Engineer: The surface this nanobody covers runs along a helix, through a loop and onto a strand of a Geobacillus protein with a type IV restriction endonuclease Mrr domain.

The target sequence is: MEFEQLVYLYLKSTGWQPIKTPEAKDGGVDIVVTNKADGLKIAVQVKHYYRSKSQVTVKDIRELDSAKKNHGCIGTWFITSGTFTNAALVEADMRKMRTSDITYVETKILPWREHQARKHQKSHS

The starting nanobody, numbered sequentially and not by an antibody scheme, is: QVQLQESGGGLVQAGGSLRLSCAASGNPDSLYRMGWYRQAPGKEREFVAAINDGGTTSYADSVKGRFTISRDNAKNTVYLQMNSLKPEDTAVYYCASIIYDYWGQGTQVTVSS

Folding the sequences together gives this model.
Amino acid sequence: MEFEQLVYLYLKSTGWQPIKTPEAKDGGVDIVVTNKADGLKIAVQVKHYYRSKSQVTVKDIRELDSAKKNHGCIGTWFITSGTFTNAALVEADMRKMRTSDITYVETKILPWREHQARKHQKSHS
Amino acid sequence: QVQLQESGGGLVQAGGSLRLSCAASGNPDSLYRMGWYRQAPGKEREFVAAINDGGTTSYADSVKGRFTISRDNAKNTVYLQMNSLKPEDTAVYYCASIIYDYWGQGTQVTVSS
Repeated sequence: MEFEQLVYLYLKSTGWQPIKTPEAKDGGVDIVVTNKADGLKIAVQVKHYYRSKSQVTVKDIRELDSAKKNHGCIGTWFITSGTFTNAALVEADMRKMRTSDITYVETKILPWREHQARKHQKSHS
Repeated sequence: QVQLQESGGGLVQAGGSLRLSCAASGNPDSLYRMGWYRQAPGKEREFVAAINDGGTTSYADSVKGRFTISRDNAKNTVYLQMNSLKPEDTAVYYCASIIYDYWGQGTQVTVSS
């Protein structure tokens, strides 16, 4: 399963109401979700690193923040299977951007996926 | 609605240590990314450290290697372990829910030479 599809299904299953978006040329938005608390839209970028040494940079943070309004979004969320540089995390905090890295994937998304797999096994038995 | 309550501040000698605590309550999404800021007299409030609910941290350059942020998600409590304290660390330290701009009342840390 591709990483972006895994993130989409996780968000759908956990109540974020995700909608996939067409590719944008300049640091686009992959998914739009709706904040459960206030109904406002959040622009989500998903970045899968083939090699674990790649990091999200300040440039990447700025690109997502700039792209959000093209999708009618007030909030931003950057999700990666890699890591963020310290400077990128500081920049994201200044812009009130939600960030999720490999630790989030390992502690939230993958356990959810395993739980879903066990549920499917029980339904077939 | 988020409520944040700092504790653990006080007077300490240079080179000493303190551990600050922030008890938080409210909507879990509002507690996603928590942090510490500080404000010394006559200066603007500055970032110290932040941590998200998955444990990813960031630090201001001035505190790297000396301060450690951590959290206990079951207790909704965030900690700042401050080691090798310097007089320049003297400030009011604020706990914050960064994404949603909730702030505690602050706790005073005074480092004497």

How does it sit?

Analyst: All the structures and outcomes here are model predictions, plausible but unverified by experiment. The binder's Asp29, Arg33 and Asp101 form salt bridges with the target's Arg98, Asp93 and Lys96 respectively, while CDR2 lies against target Leu89. Each round is compared with the incumbent, the best design so far.

Engineer: What does G54D do in CDR2?

Analyst: It is predicted to weaken binding. Gly54 only grazes the target's Thr103, and the aspartate variant cannot be placed reliably. There may be little room for a side chain here.

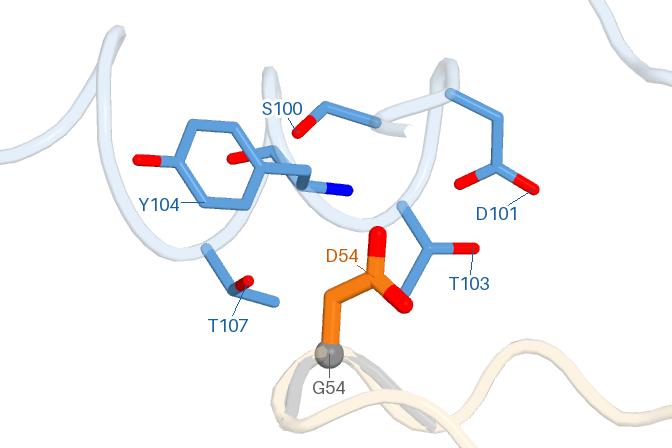
G54D overlaid on the earlier pose near target Asp101, Thr103 and Tyr104, with the old side chain gray, the new one orange and target residues blue. Here and below, any dashes link polar atoms that lie close in one sampled model; some don't hold up in repeat predictions, and the text doesn't count them.

Engineer: And R33P, in CDR1?

Analyst: The variant is predicted to bind worse. Arg33 rests against the target's Asp93 and pairs with its charge, whereas proline leaves the pose uncertain. Proline cannot donate a hydrogen bond and constrains the backbone, and either could matter.

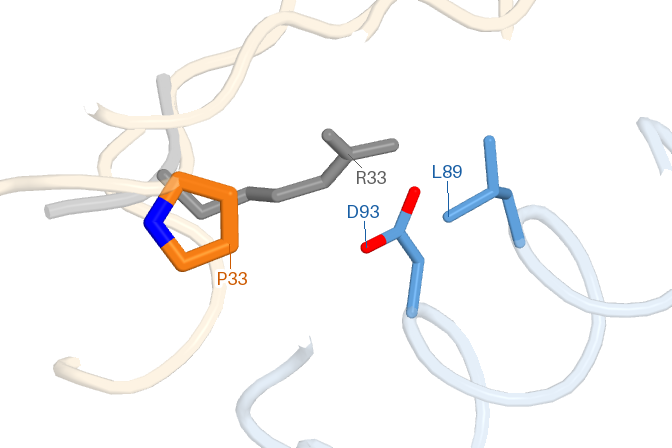
R33P overlaid on the earlier pose, with target Leu89 and Asp93.

Engineer: What about D101N in CDR3?

Analyst: The modelled interface improves, and this becomes the incumbent. The salt bridge to the target's Lys96 gives way to a faint contact from the neutral asparagine. That does not explain the gain, but it suggests the charge pair is dispensable.

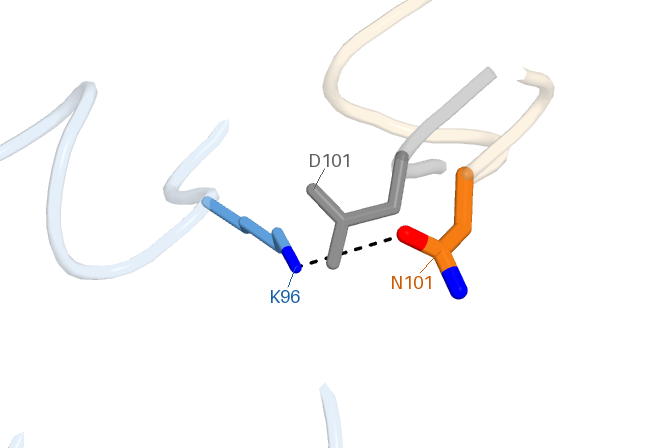
D101N beside target Lys96.

Engineer: How do T57W and S58W fare together in CDR2?

Analyst: They are predicted to be very harmful. In the incumbent, Thr57 just brushes the target's Leu89, while Ser58 lies against it and hydrogen-bonds to target Asp93. With both tryptophans, no dependable pose emerges. Crowding against the helix is plausible, though neither substitution can be blamed alone.

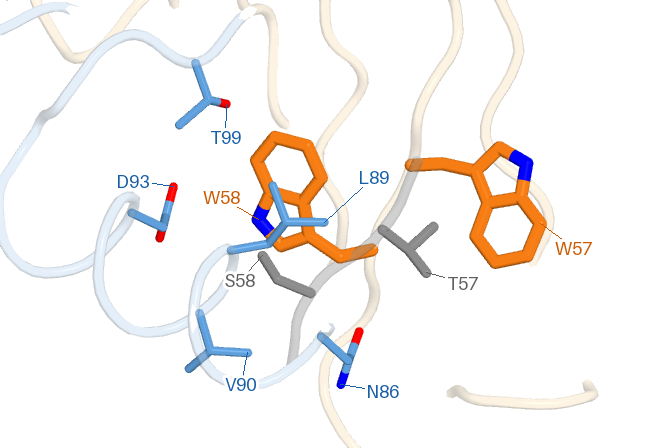
T57W and S58W near target Leu89, Val90 and Asp93.

Engineer: Suppose S58G comes with Y100F in CDR3?

Analyst: The modelled interface deteriorates, and the binder's placement becomes unclear. Glycine removes the hydroxyl that Ser58 offers the target's Asp93. Phenylalanine removes the hydroxyl of Tyr100, which hardly reaches target Arg98. The serine looks the likelier loss, but this round cannot separate them.

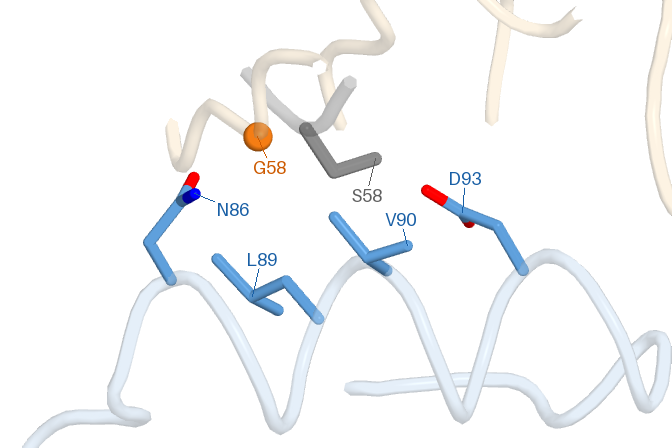
S58G near target Leu89, Val90 and Asp93.

Engineer: What happens with D29M in CDR1?

Analyst: It is predicted to bind much worse. Asp29 forms a salt bridge with the target's Arg98, which uncharged methionine cannot replace, and the model finds no convincing arrangement. This charge pair may help position the loop.

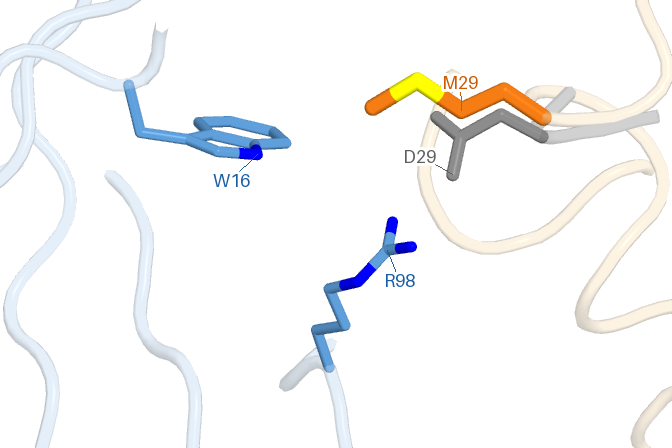
D29M overlaid on the earlier pose, with target Trp16 and Arg98.

Engineer: And I99W in CDR3?

Analyst: It is predicted to strengthen binding greatly and takes over as incumbent. Like isoleucine, tryptophan lies against the target's Arg98, but it adds a hydrogen bond to the backbone of target Met97. The binder's framework joins in, with Tyr37 bonding to the backbone of target Asp93 and Phe47 meeting target Val90. These gains apparently outweigh losing the binder's Tyr32 bond to the target Thr99 backbone and its Thr56 contact with target Leu89.

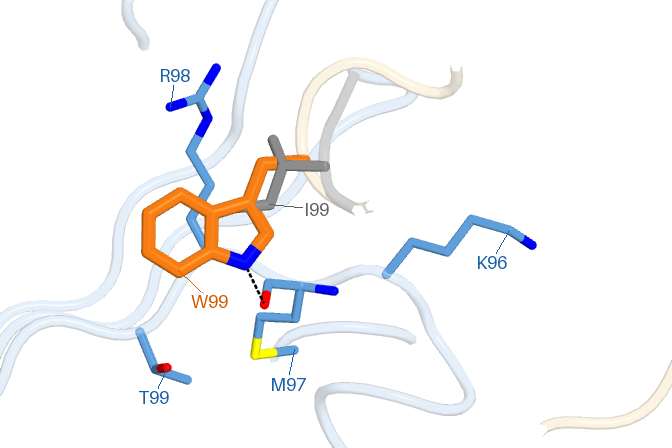
I99W beside target Lys96, Met97, Arg98 and Thr99.

Engineer: What does Y100G do next door?

Analyst: It is predicted to be helpful and is carried forward. Tyr100 now leans on the target's Arg98, while glycine makes no lasting contact. The pose shifts: the binder's Trp99 gives up its bond to target Met97, reaches target Trp77 and bonds through its own backbone to Arg98. The binder's Tyr32 also meets target Tyr104. Glycine may free the loop to settle differently.

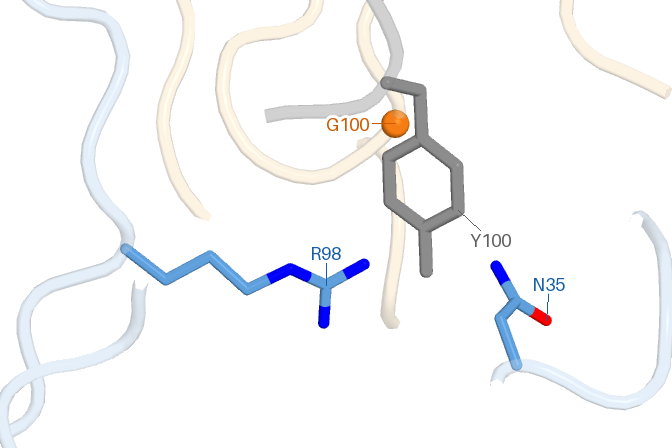
Y100G near target Asn35 and Arg98.

Engineer: How about I98Q, also in CDR3?

Analyst: The modelled interface deteriorates sharply. Ile98 sits against the target's Lys96, and glutamine keeps no stable contact. The binder moves, and its Phe47, Ala50 and Trp99 lose their contacts with target Val90, Asp93 and Trp77 respectively. Lysine has a long hydrocarbon stem, which probably suits a nonpolar neighbour.

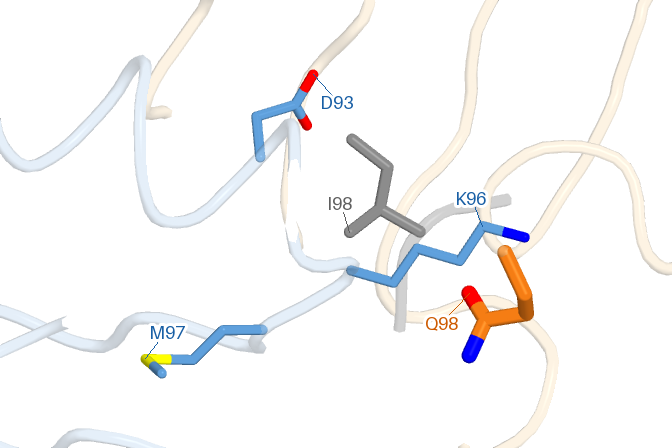
I98Q near target Asp93, Lys96 and Met97.

Engineer: And I98E at the same position?

Analyst: That is also predicted to bind far worse. Glutamate could in principle pair with the target's Lys96, yet replacing the isoleucine leaves no trustworthy pose. Both polar substitutions point toward a need for hydrophobic packing.

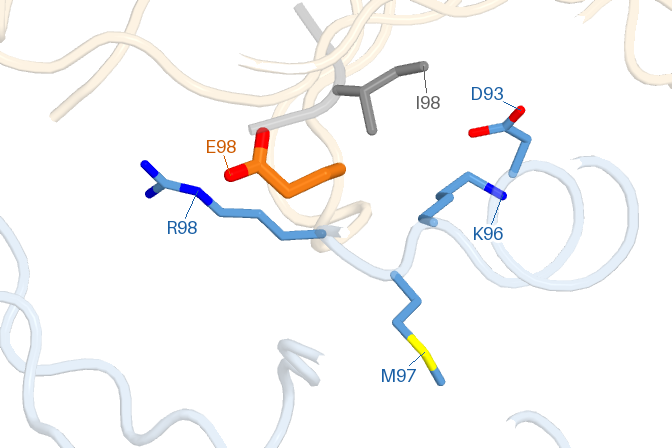
I98E near target Asp93, Lys96, Met97 and Arg98.

Engineer: What comes of combining R33H and W99Q?

Analyst: The pair is predicted to bind better and becomes the incumbent. His33 replaces the salt bridge to the target's Asp93 with a hydrogen bond, touches target Arg98 and Thr99, and bonds to the Thr99 backbone. Gln99 lies against target Trp16 and Arg98, giving up tryptophan's contacts with target Trp77 and Tyr104 and its backbone bond to Arg98.

As the pose shifts, the binder's Asp29 reaches target Trp16 and its Tyr32 bonds to target Lys108, while its Asn101 loses a hydrogen bond it had gained to target Lys96. Histidine seems suited to linking helix and strand, but neither substitution can take the credit alone.

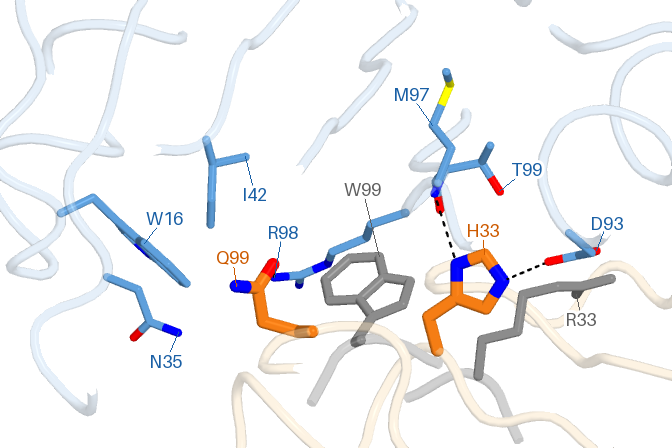
R33H and W99Q among target Trp16, Asp93, Arg98 and Thr99.

Engineer: What about Y32F in CDR1 with D53I in CDR2?

Analyst: Together they are predicted to weaken binding severely. Tyr32 rests on the target's Tyr104 and Lys108, hydrogen-bonding to the lysine. Asp53 has a salt bridge to target Arg98, a hydrogen bond to target Ser100 and a backbone-to-backbone bond with target Thr99. Both replacements strip away polar groups, and the pose is no longer well defined. The aspartate seems to have more to lose, though that is an inference.

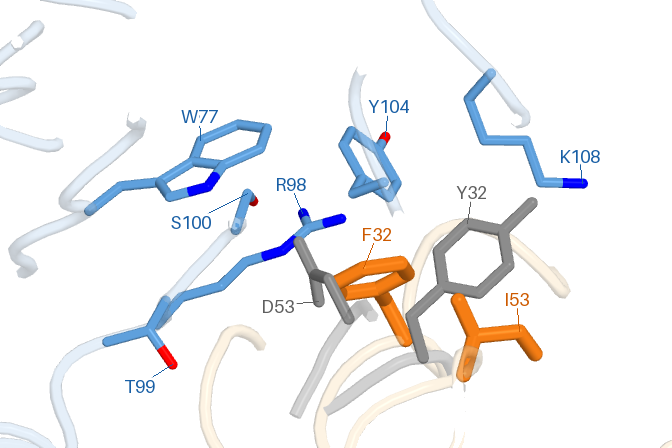
Y32F and D53I overlaid on the earlier pose, with target Arg98, Ser100, Tyr104 and Lys108.

Engineer: How does S58H fare?

Analyst: It is predicted to be very harmful. Histidine keeps serine's contacts with the target's Leu89 and Asp93, adding contact with target Val90 and a bond to the Leu89 backbone. However, the binder's Tyr37, Phe47 and Ala50 lose contact with target Lys96, Met94 and Asp93 respectively. The larger ring may prop the binder away from the helix, so local gains cost contacts elsewhere.

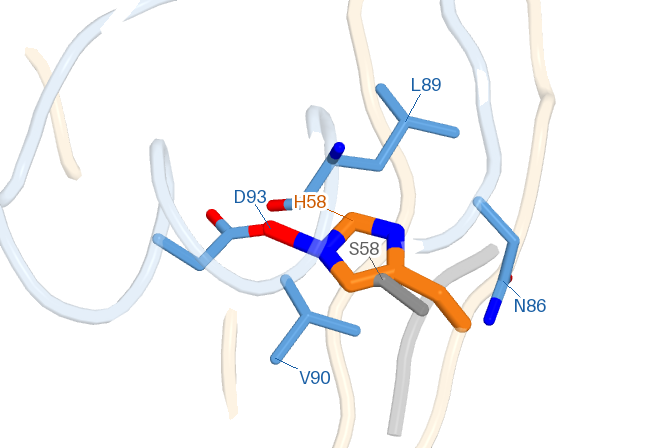
S58H against target Leu89, Val90 and Asp93.

Engineer: And G54T?

Analyst: The modelled interface deteriorates markedly. Glycine only skims the target's Asp101, Thr103 and Tyr104. Threonine presses against Thr103, and the binder's Tyr102 gains a bond to target Asp38. But the binder's Asp53 loses its backbone bond with target Thr99 and its packing there and on target Ser100. As with aspartate earlier, a side chain here may keep the loop from lying close.

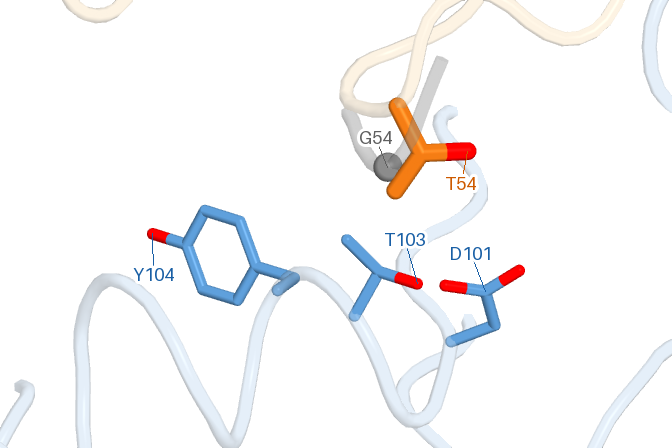
G54T near target Asp101, Thr103 and Tyr104.

Engineer: What does N52Y do in CDR2?

Analyst: It is predicted to bind much worse. Asn52 nestles against the target's Thr99 and hydrogen-bonds to it, while the tyrosine variant has no reliable placement. A large ring probably cannot fit where the compact amide does.

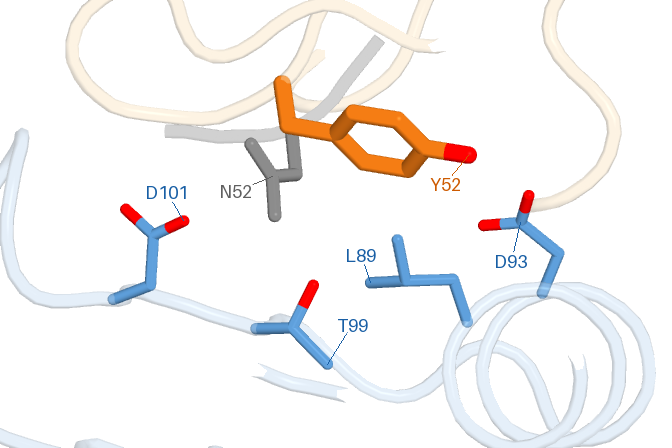
N52Y near target Leu89, Asp93, Thr99 and Asp101.

Engineer: And A50G, in the same loop?

Analyst: It is predicted to be harmless but no help, so the incumbent stays. The alanine methyl touches the target's Asp93, and glycine scarcely does. That contact apparently contributes little.

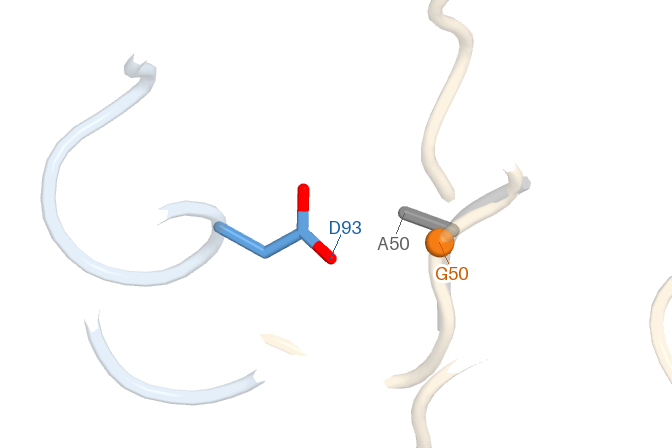
A50G beside target Asp93.

Engineer: What about Y32N?

Analyst: Predicted binding is about unchanged, and the incumbent keeps its tyrosine. Asparagine gives up the packing against the target's Tyr104 and Lys108 and the bond to the lysine, only brushing target Arg98 and Tyr104. Those contacts seem optional, which casts more suspicion on D53I in the earlier pair, although phenylalanine alone is untested.

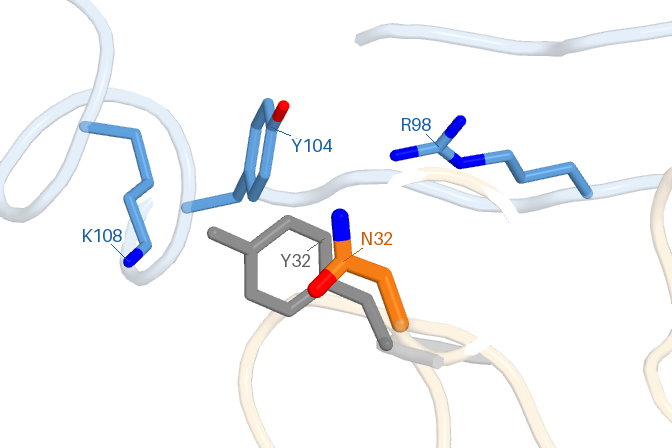
Y32N near target Arg98, Tyr104 and Lys108.

Engineer: How does D53E fare?

Analyst: It is predicted to weaken binding. Glutamate preserves the salt bridge to the target's Arg98, the bond to target Ser100 and the contact with target Tyr104. It loses the backbone bond with target Thr99 and the close packing against Thr99 and Ser100. Charge alone seems insufficient, and the extra methylene may hold the loop off the strand.

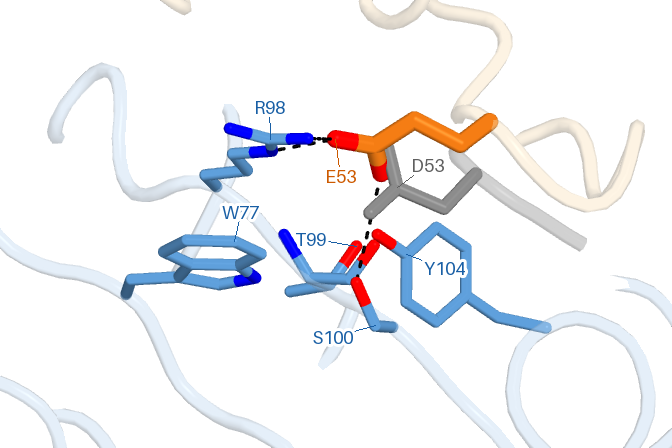
D53E among target Arg98, Thr99, Ser100 and Tyr104.

Engineer: And Y59F in CDR2 with G100I?

Analyst: This pair is predicted to bind worse. Tyr59 grazes the target's Val90, whereas Phe59 bonds through its backbone to target Asn86. Gly100 lightly touches target Asp38, and isoleucine finds no consistent partner. In the shifted pose, the binder's Tyr32 gains target Arg98 but loses Lys108, its Tyr37 gains contacts with target Asp93, and its Asp29 leaves target Trp16. Isoleucine may restrict CDR3, but the substitutions cannot be disentangled.

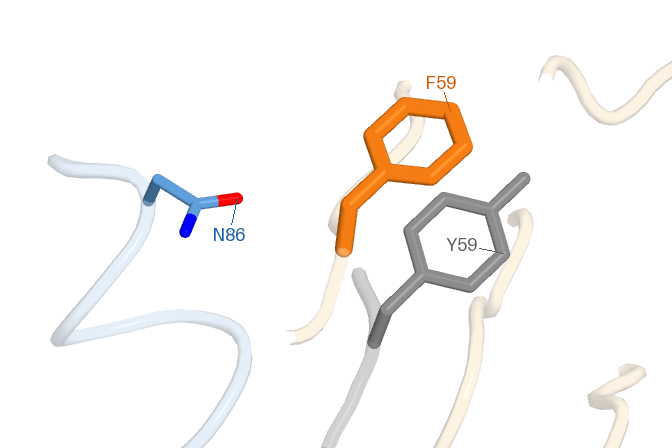
Y59F beside target Asn86.

Engineer: Which design comes out best overall?

Analyst: The one carrying R33H, I99Q, Y100G and D101N relative to the start, with position 99 having passed through tryptophan. It is predicted to bind far better than the starting nanobody, and its modelled interface is confident.

Its sequence is: QVQLQESGGGLVQAGGSLRLSCAASGNPDSLYHMGWYRQAPGKEREFVAAINDGGTTSYADSVKGRFTISRDNAKNTVYLQMNSLKPEDTAVYYCASIQGNYWGQGTQVTVSS

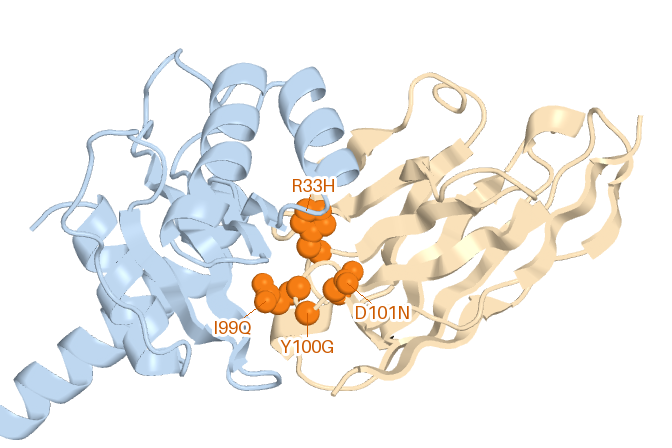
The whole final complex, with the target pale blue, the binder pale orange and side chains that differ from the start as orange spheres.

Engineer: So what does this target want from a binder?

Analyst: The predictions favor a close fit to the target's strand from Arg98 to Ser100 and its helix around Asp93. On the binder, that means a short acidic Asp53, a compact polar Asn52, glycine at 54 and a small hydrogen-bonding Ser58. They also favor keeping Asp29 near target Trp16 and Arg98, and hydrophobic Ile98 against target Lys96, with framework Tyr37, Phe47 and Trp103 covering the helix and adjoining loop.

Binder His33, linking helix and strand, is favored together with Gln99 against target Trp16 and Arg98. Glycine suits binder position 100 and neutral asparagine suits 101, while positions 32 and 50 tolerate the smaller residues tried.

The predictions argue against added bulk at binder positions 52, 54 and 58, a longer acid at 53, polar residues at 98, methionine at 29 and proline at 33. A new contact appears to be a poor trade when it pulls neighbouring residues away from the strand or helix.